# Minibinder mutations at a helical surface of a DUF2513 protein

The binder covers a mostly helical surface on a DUF2513 domain-containing protein from Paenibacillus, where charged and polar side chains lie beside a hydrophobic patch.

Target sequence: MKRDMEVIIETLKFIEENNENNPKLVIKLDNQEFGLVQYNVGLMFEHGLIHATPVKVSGSRVVEYLVKGLTWEGHEFLDSVRNDNVLEKAKSLAKEKGSKLFDLPFEIIKGLAVKAAQSYFLG

Starting sequence of the 69-residue minibinder: MTKQEAAREFAEYLRENNPDESLASYRNIARVLLQIYAERNGVEGEFTAEEKRELYRIFEERIRELMAQ

The predicted pose of the binder on its target:
Amino acid sequence: MKRDMEVIIETLKFIEENNENNPKLVIKLDNQEFGLVQYNVGLMFEHGLIHATPVKVSGSRVVEYLVKGLTWEGHEFLDSVRNDNVLEKAKSLAKEKGSKLFDLPFEIIKGLAVKAAQSYFLG
Amino acid sequence: MTKQEAAREFAEYLRENNPDESLASYRNIARVLLQIYAERNGVEGEFTAEEKRELYRIFEERIRELMAQ
């Protein structure tokens, strides 16, 4: 399984919307395979984007996560990429340099998202 | 200009040029861009965490006033 930045961004939004009254949220996304989602949630946990507790569920082949919420870094990243026009501009900037945005190292994705936001809102 | 003036001016700039954004969207834009906007307008130095809290409050107050018009 691979890092999937679309799954990661969708998961960040889901956590923000659903963590208010559920401090032990198991992430499930309607259009995504459960194992892929848990793999990417694991990467988010390891990178410090979310507060979570890993658990091994009896009879499950995947590590699951009880998610409490976003970290400071998780919020900052989500804020950088949440606007669809900004994200689309960031993809265009990466393409001008011969790259796919979501194939880039995480810190480069964040930097391009901020640059795209500057371009889109500040000219 | 002061940091506080920059926060108010940024709210005015965003509202004028992006009138269809939600309050939530304006907040998110400010979290990403307020420091950059201030720097482009001659305000020197990174904002401290305490300054950010105050400046975001000033920004939001101004954006709410503009949205109520």
């Amino acid at each position: 399984m691979k890092r999937d930045m679309e799954v990661i961004i969708e998961t960040l939004k889901f956590i923000e919307e659903n963590n208010e009254n559920n401090p032990k949220l198991v992430i499930k996304l309607d259009n995504q395979e459960f194992g892929l989602v848990q793999y990417n949630v694991g990467l988010m946990f390891e990178h410090g984007l979310i507060h979570a507790t890993p658990v091994k569920v009896s009879g499950s082949r995947v590590v699951e996560y009880l998610v409490k919420g976003l970290t400071w870094e998780g919020h900052e990243f989500l804020d950088s990429v949440r606007n669809d026009n900004v994200l689309e501009k960031a993809k265009s900037l990466a393409k001008e340099k011969g790259s796919k945005l979501f194939d880039l190292p995480f810190e480069i994705i964040k930097g391009l998202a901020v640059k795209a936001a500057q371009s889109y809102f500040l000219g | 200009m002061t940091k506080q003036e920059a926060a108010r001016e940024f709210a005015e700039y965003l509202r004028e040029n992006n009138p269809d954004e939600s309050l939530a969207s304006y907040r998110n834009i400010a979290r990403v861009l307020l420091q950059i906007y201030a720097e482009r307008n001659g305000v020197e130095g990174e904002f401290t965490a305490e300054e950010k809290r105050e400046l975001y409050r000033i920004f939001e107050e101004r954006i709410r006033e503009l949205m109520a018009q």

Nothing here has been assayed: the structures and all effects on binding are a model's predictions.

At the start, the binder's second helix lies against target D79, R82, V114, A117, Q118, F121 and L122, with further contacts from its first helix and the connecting loop. Each design is made from, and compared with, the parent sequence, meaning the best so far. Mutations are always in the binder.

## 1. L33V/I36L

In the second helix, binder L33 rests on target A117, Q118 and F121, and binder I36 on Q118. The pair is predicted to be tolerated, with no appreciable change, and the parent sequence stays. Both new side chains reach target L122, but binder R40 loses its hydrogen bond to target Q118, so gains and losses may cancel.

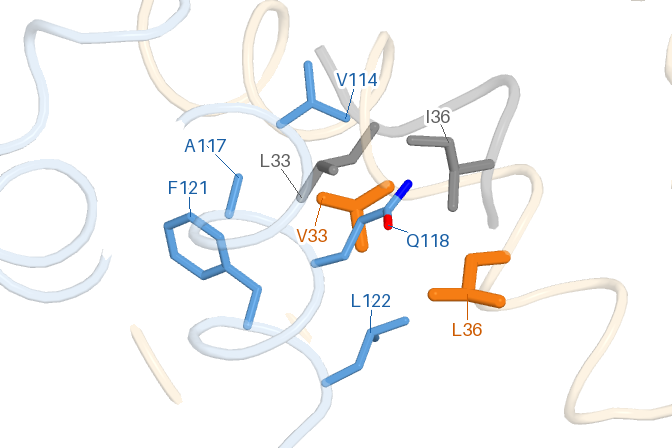
L33V/I36L beside target V114, A117, Q118, F121 and L122, with old side chains gray, new ones orange and target residues blue. The close-ups each come from a single predicted structure, whose polar contacts are dashed; the discussion ignores those that don't recur across predictions.

## 2. A24D/N28A

Early in the second helix, binder A24 has no lasting target contact, while N28 leans on target R82. This design is predicted to be advantageous and becomes the parent sequence. Binder A28 sits against target D79, and binder D24 has no steady partner. Added negative charge near target R82 may help, but the mutations' effects cannot be separated.

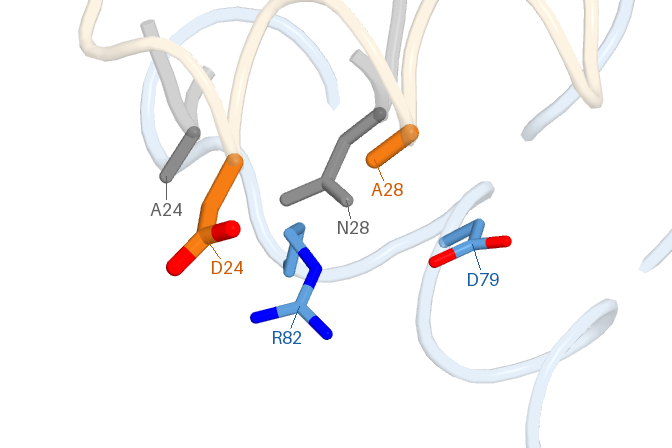
A24D/N28A with target D79 and R82.

## 3. R40K

Binder R40, in the second helix, touches target L122 and hydrogen-bonds to Q118 and the backbone of L122 and G123. Lysine is predicted to be severely damaging, and the binder cannot be placed reliably. Since the charge is kept, arginine's reach and multiple hydrogen-bond donors probably matter.

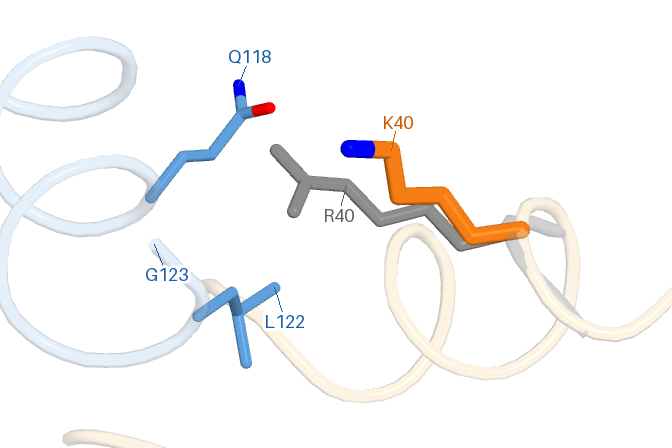
R40K overlaid on the parent's pose, with target Q118, L122 and G123.

## 4. I29F/R40D

In the second helix, binder I29 contacts target F121, while binder R40 hydrogen-bonds to the target's C-terminal end. The combination is predicted to be damaging. The binder adopts a different pose, with F29 against target F106, K110, A113 and F121, and D40 hydrogen-bonding to target K100, L101 and F102. Losing the arginine may release the original arrangement, though the larger ring could also contribute.

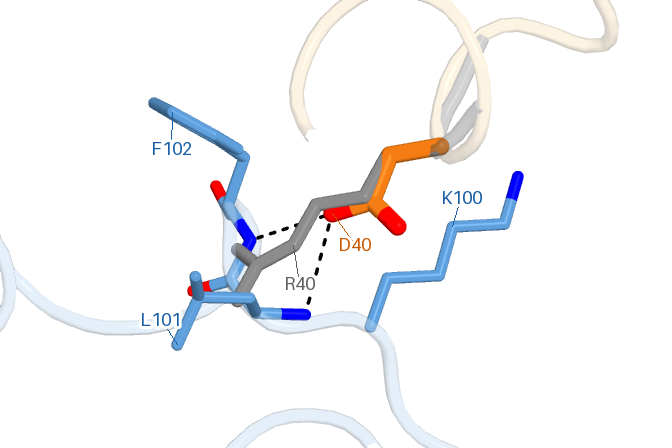
R40D near target K100, L101 and F102, with the old binder overlaid on the new pose.

## 5. R31A

Binder R31 forms a salt bridge from the second helix to target D79. Cutting it back to alanine is predicted to be highly damaging. No dependable pose emerges, suggesting that this charge pair helps position the helix.

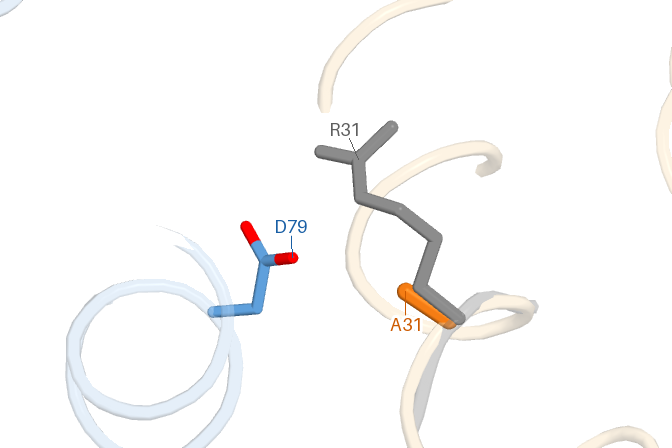
R31A overlaid on the parent's pose, with target D79.

## 6. Y13F/E21F

Binder Y13, in the first helix, hydrogen-bonds to the backbone of target F121, and binder loop residue E21 grazes target N83. Together, the mutations are predicted to be strongly damaging, leaving the binder's placement uncertain. Removing the tyrosine hydroxyl, putting a hydrophobic ring beside a polar site, or both could be responsible.

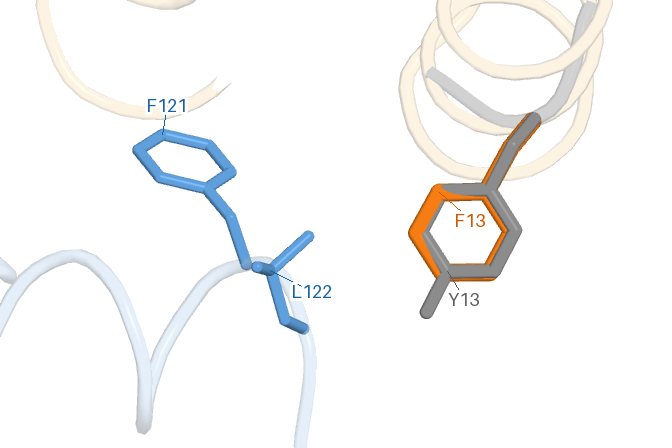
Y13F overlaid on the parent's pose, with target F121 and L122.

## 7. I29L

Binder I29 lies against the ring of target F121. Its isomer leucine is predicted to be very damaging, and no convincing complex forms in the model. The two are similarly hydrophobic, so the fit probably depends on where the side chain branches.

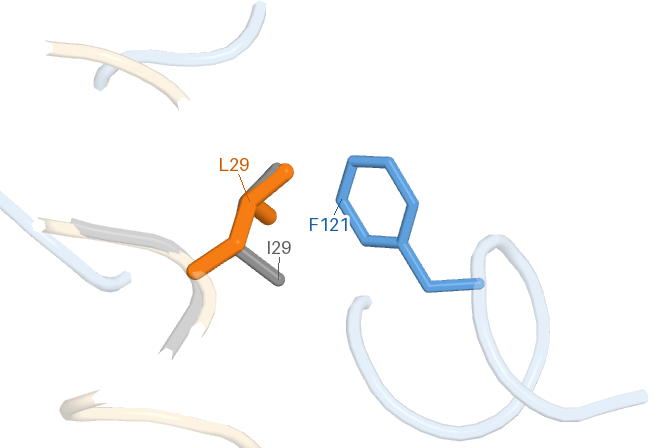
I29L overlaid on the parent's pose, with target F121.

## 8. V32M

Midway along the second helix, binder V32 touches target D79, S80 and V114. Methionine is predicted to be advantageous and is carried forward. It contacts target D79, S80 and A117, while binder E21 gains a hydrogen bond to target N83 and binder R40 loses its bond to target Q118. The longer, flexible side chain may better fill the space between the target's helices.

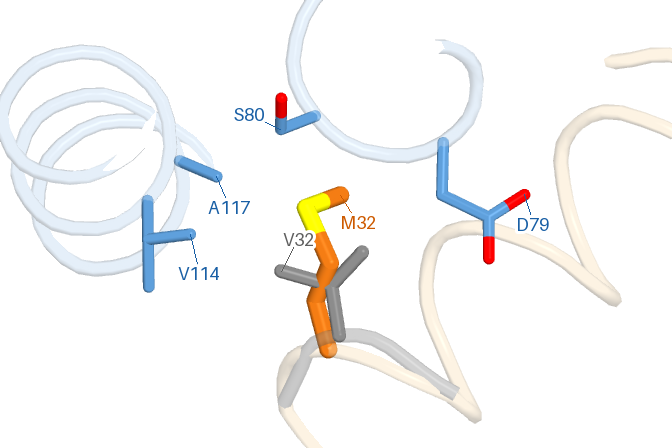
V32M with target D79, S80, V114 and A117.

## 9. N18Y/L33A

Binder loop residue N18 touches target F121, and binder L33 spans target A117, Q118, F121 and L122. This design is predicted to be damaging. Binder Y18 meets target Y120 and F121 and hydrogen-bonds to the Y120 backbone, but binder A33 keeps only target L122. Lost hydrophobic packing may outweigh the loop's gains.

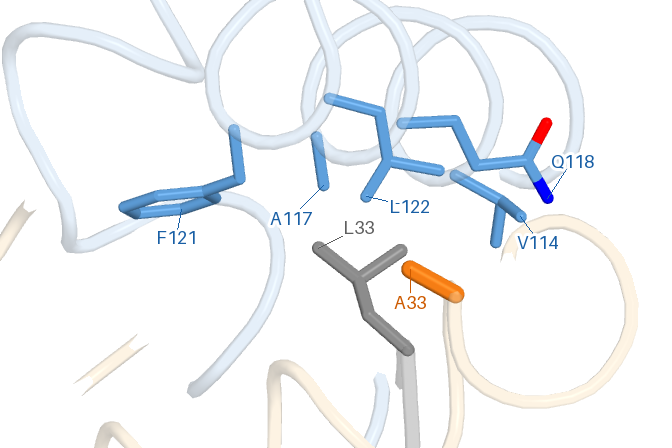
L33A with target V114, A117, Q118, F121 and L122.

## 10. S25T

Near the start of the second helix, binder S25 only brushes target N83. Threonine is predicted to be severely damaging in this parent sequence, with no reliable pose. The earlier contacts do not explain so large an effect from an added methyl group.

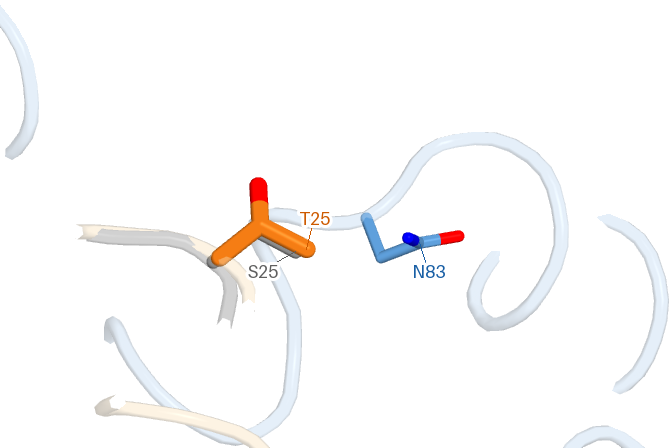
S25T overlaid on the parent's pose, with target N83.

## 11. S25T/L33F/I36K

Binder S25 lightly touches target N83, L33 covers target A117, Q118, F121 and L122, and I36 meets target Q118 and L122. The triple mutation is predicted to be advantageous, and all of it enters the parent sequence.

Binder T25 hydrogen-bonds to target N83 and touches F121. Binder F33 trades target F121 for V114, and binder K36 keeps the isoleucine's partners. Elsewhere, binder E21 gains a hydrogen bond to target N85, and binder D24 reaches target R82. Because S25T alone is predicted to be damaging, the accompanying mutations may seat the helix in a way that accommodates threonine.

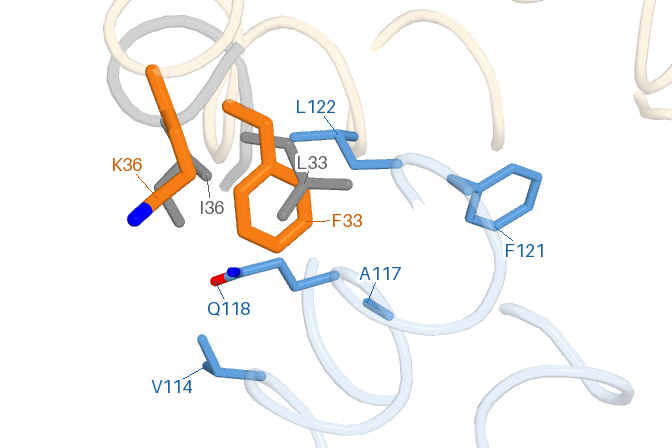
L33F/I36K with target V114, A117, Q118, F121 and L122.

## 12. F10L/E21Q

Binder F10, in the first helix, rests on target L122, while binder E21 hydrogen-bonds to target N83 and N85 and touches F121. Predicted to be advantageous, this design becomes the parent sequence.

Binder Q21 keeps the glutamate's contacts, and L10 scarcely reaches target L122. Binder Y13 now lies on that leucine and gives up its hydrogen bond to target F121. Repacking around target L122 or removing the charge at binder position 21 could explain the gain.

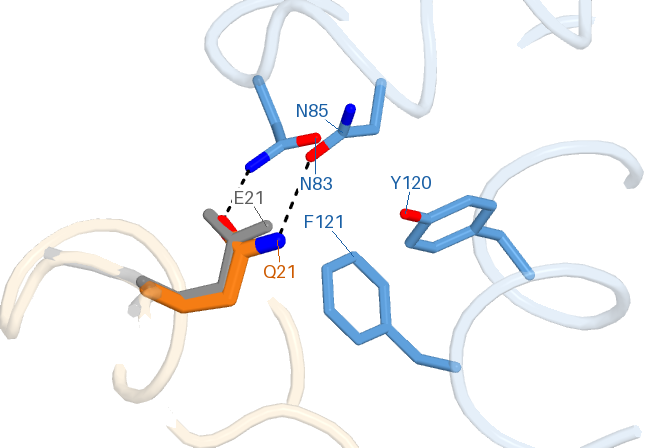
E21Q with target N83, N85, Y120 and F121.

## 13. N18F/I29W

Binder N18 and I29 both contact target F121. Making them aromatic is predicted to be highly damaging, and the model finds no trustworthy placement. The larger rings may crowd the space that the target's phenylalanine needs.

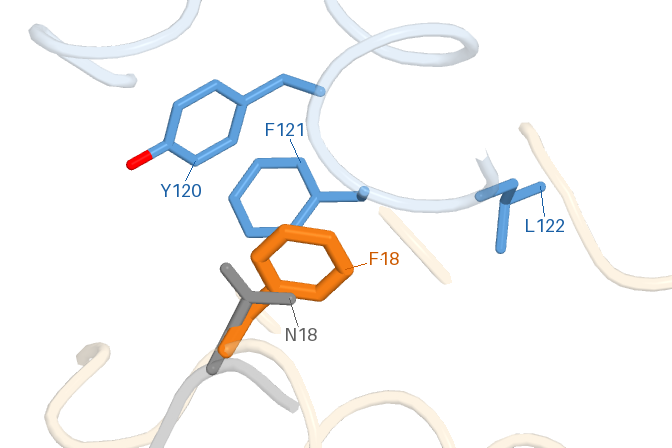
N18F overlaid on the parent's pose, with target Y120, F121 and L122.

## 14. I29F/M32Q

Binder I29 sits on target F121, and binder M32 on target D79 and S80. These mutations are predicted to be strongly damaging, and the pose is unresolved. Extra bulk at position 29 would fit the other results there, but replacing methionine with a polar amide may also cost packing.

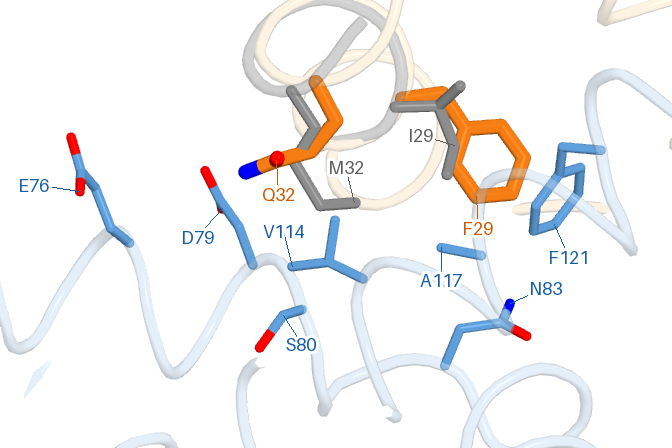
I29F/M32Q overlaid on the parent's pose, with target residues including D79, S80, V114, A117 and F121.

## 15. F33L

Binder F33 covers target V114, A117, Q118 and L122. Restoring the original leucine is predicted to be severely damaging. It misses target V114, and binder Q21 loses its hydrogen bonds to target N83 and N85. Leucine serves in earlier parents, so the need for the ring probably depends on the mutations adopted since.

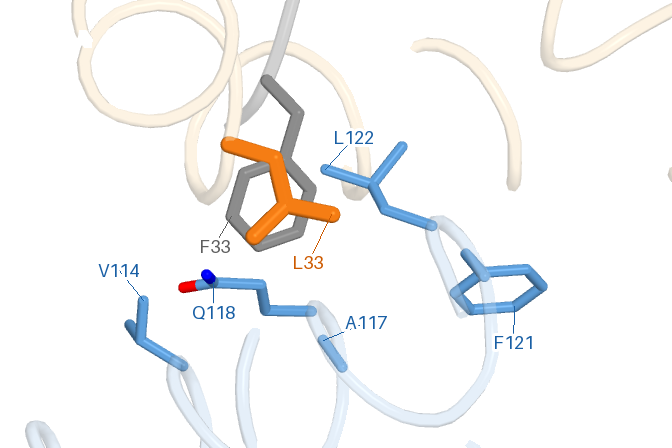
F33L with target V114, A117, Q118, F121 and L122.

## 16. D24E/F33Q

Binder D24 now forms a salt bridge with target R82, while binder F33 occupies the hydrophobic patch. The pair is predicted to be very damaging, with no credible pose. Glutamine probably suits the patch poorly, although lengthening the acid could also disturb the salt bridge.

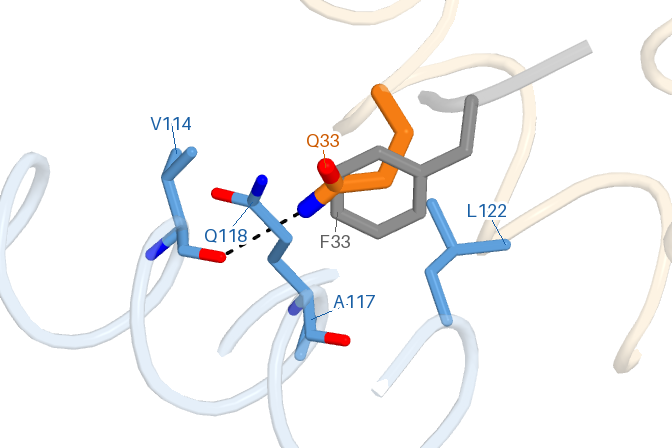
F33Q with target V114, A117, Q118 and L122.

## 17. L10Y/D24Y

Binder L10 makes glancing contact with target L122, and binder D24 pairs with target R82. Tyrosine at both positions is predicted to be highly damaging, leaving the complex poorly defined. Loss of the salt bridge is a plausible cause, as is a bulky, more polar group at position 10.

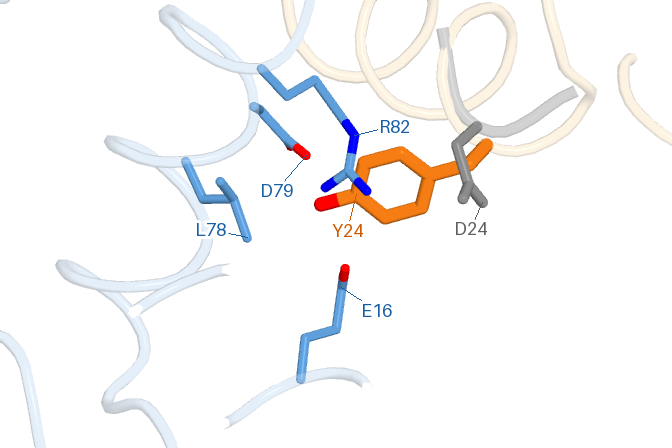
D24Y overlaid on the parent's pose, with target E16, L78, D79 and R82.

## 18. A28L/K36H

Binder A28 lies against target D79, and binder K36 hydrogen-bonds to target Q118. This design is predicted to be strongly damaging, and no reliable arrangement appears. Leucine may be too large for the alanine's space, and histidine may lack the lysine's reach.

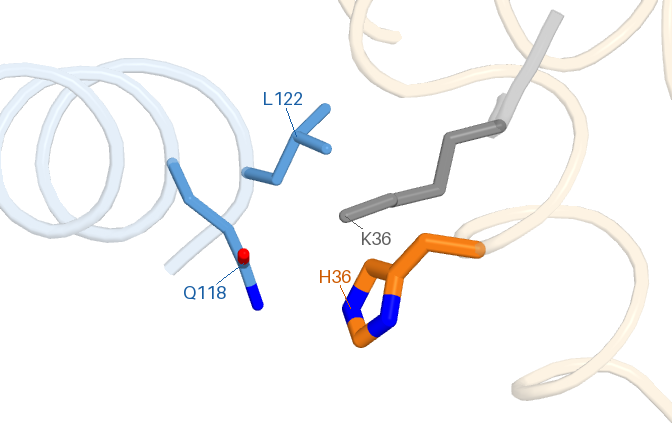
K36H with target Q118 and L122.

## The resulting binder

Design 12 is the best overall, carrying F10L/E21Q/A24D/S25T/N28A/V32M/L33F/I36K. Together these are predicted to be highly advantageous over the start, and the interface is modelled with confidence.

Final sequence: MTKQEAARELAEYLRENNPDQSLDTYRAIARMFLQKYAERNGVEGEFTAEEKRELYRIFEERIRELMAQ

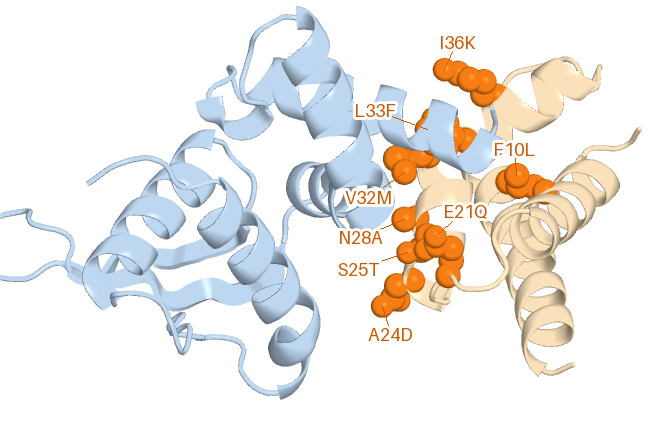
The final complex, with the target pale blue, the binder pale orange and side chains that differ from the start as orange spheres.

## What this target wants from a binder

The predictions favor a helix with a closely fitted hydrophobic center: isoleucine at binder position 29 against target F121, methionine at 32 beside target D79 and S80, and phenylalanine at 33 across target V114, A117, Q118 and L122. Binder Y13, L14 and N18 add cover around target F121 and L122.

Around that center, they favor arginine at binder position 31 for target D79, and at 40 for the target's C-terminal backbone. The best design also pairs binder D24 with target R82, binder Q21 and T25 with target N83, and binder K36 with target Q118, and keeps position 28 small. Those residues arrive in combinations, so their individual worth is less certain.

The predictions argue against replacing either arginine, reshaping or enlarging binder I29, making position 33 smaller or polar in the final sequence, and introducing S25T without its accompanying mutations.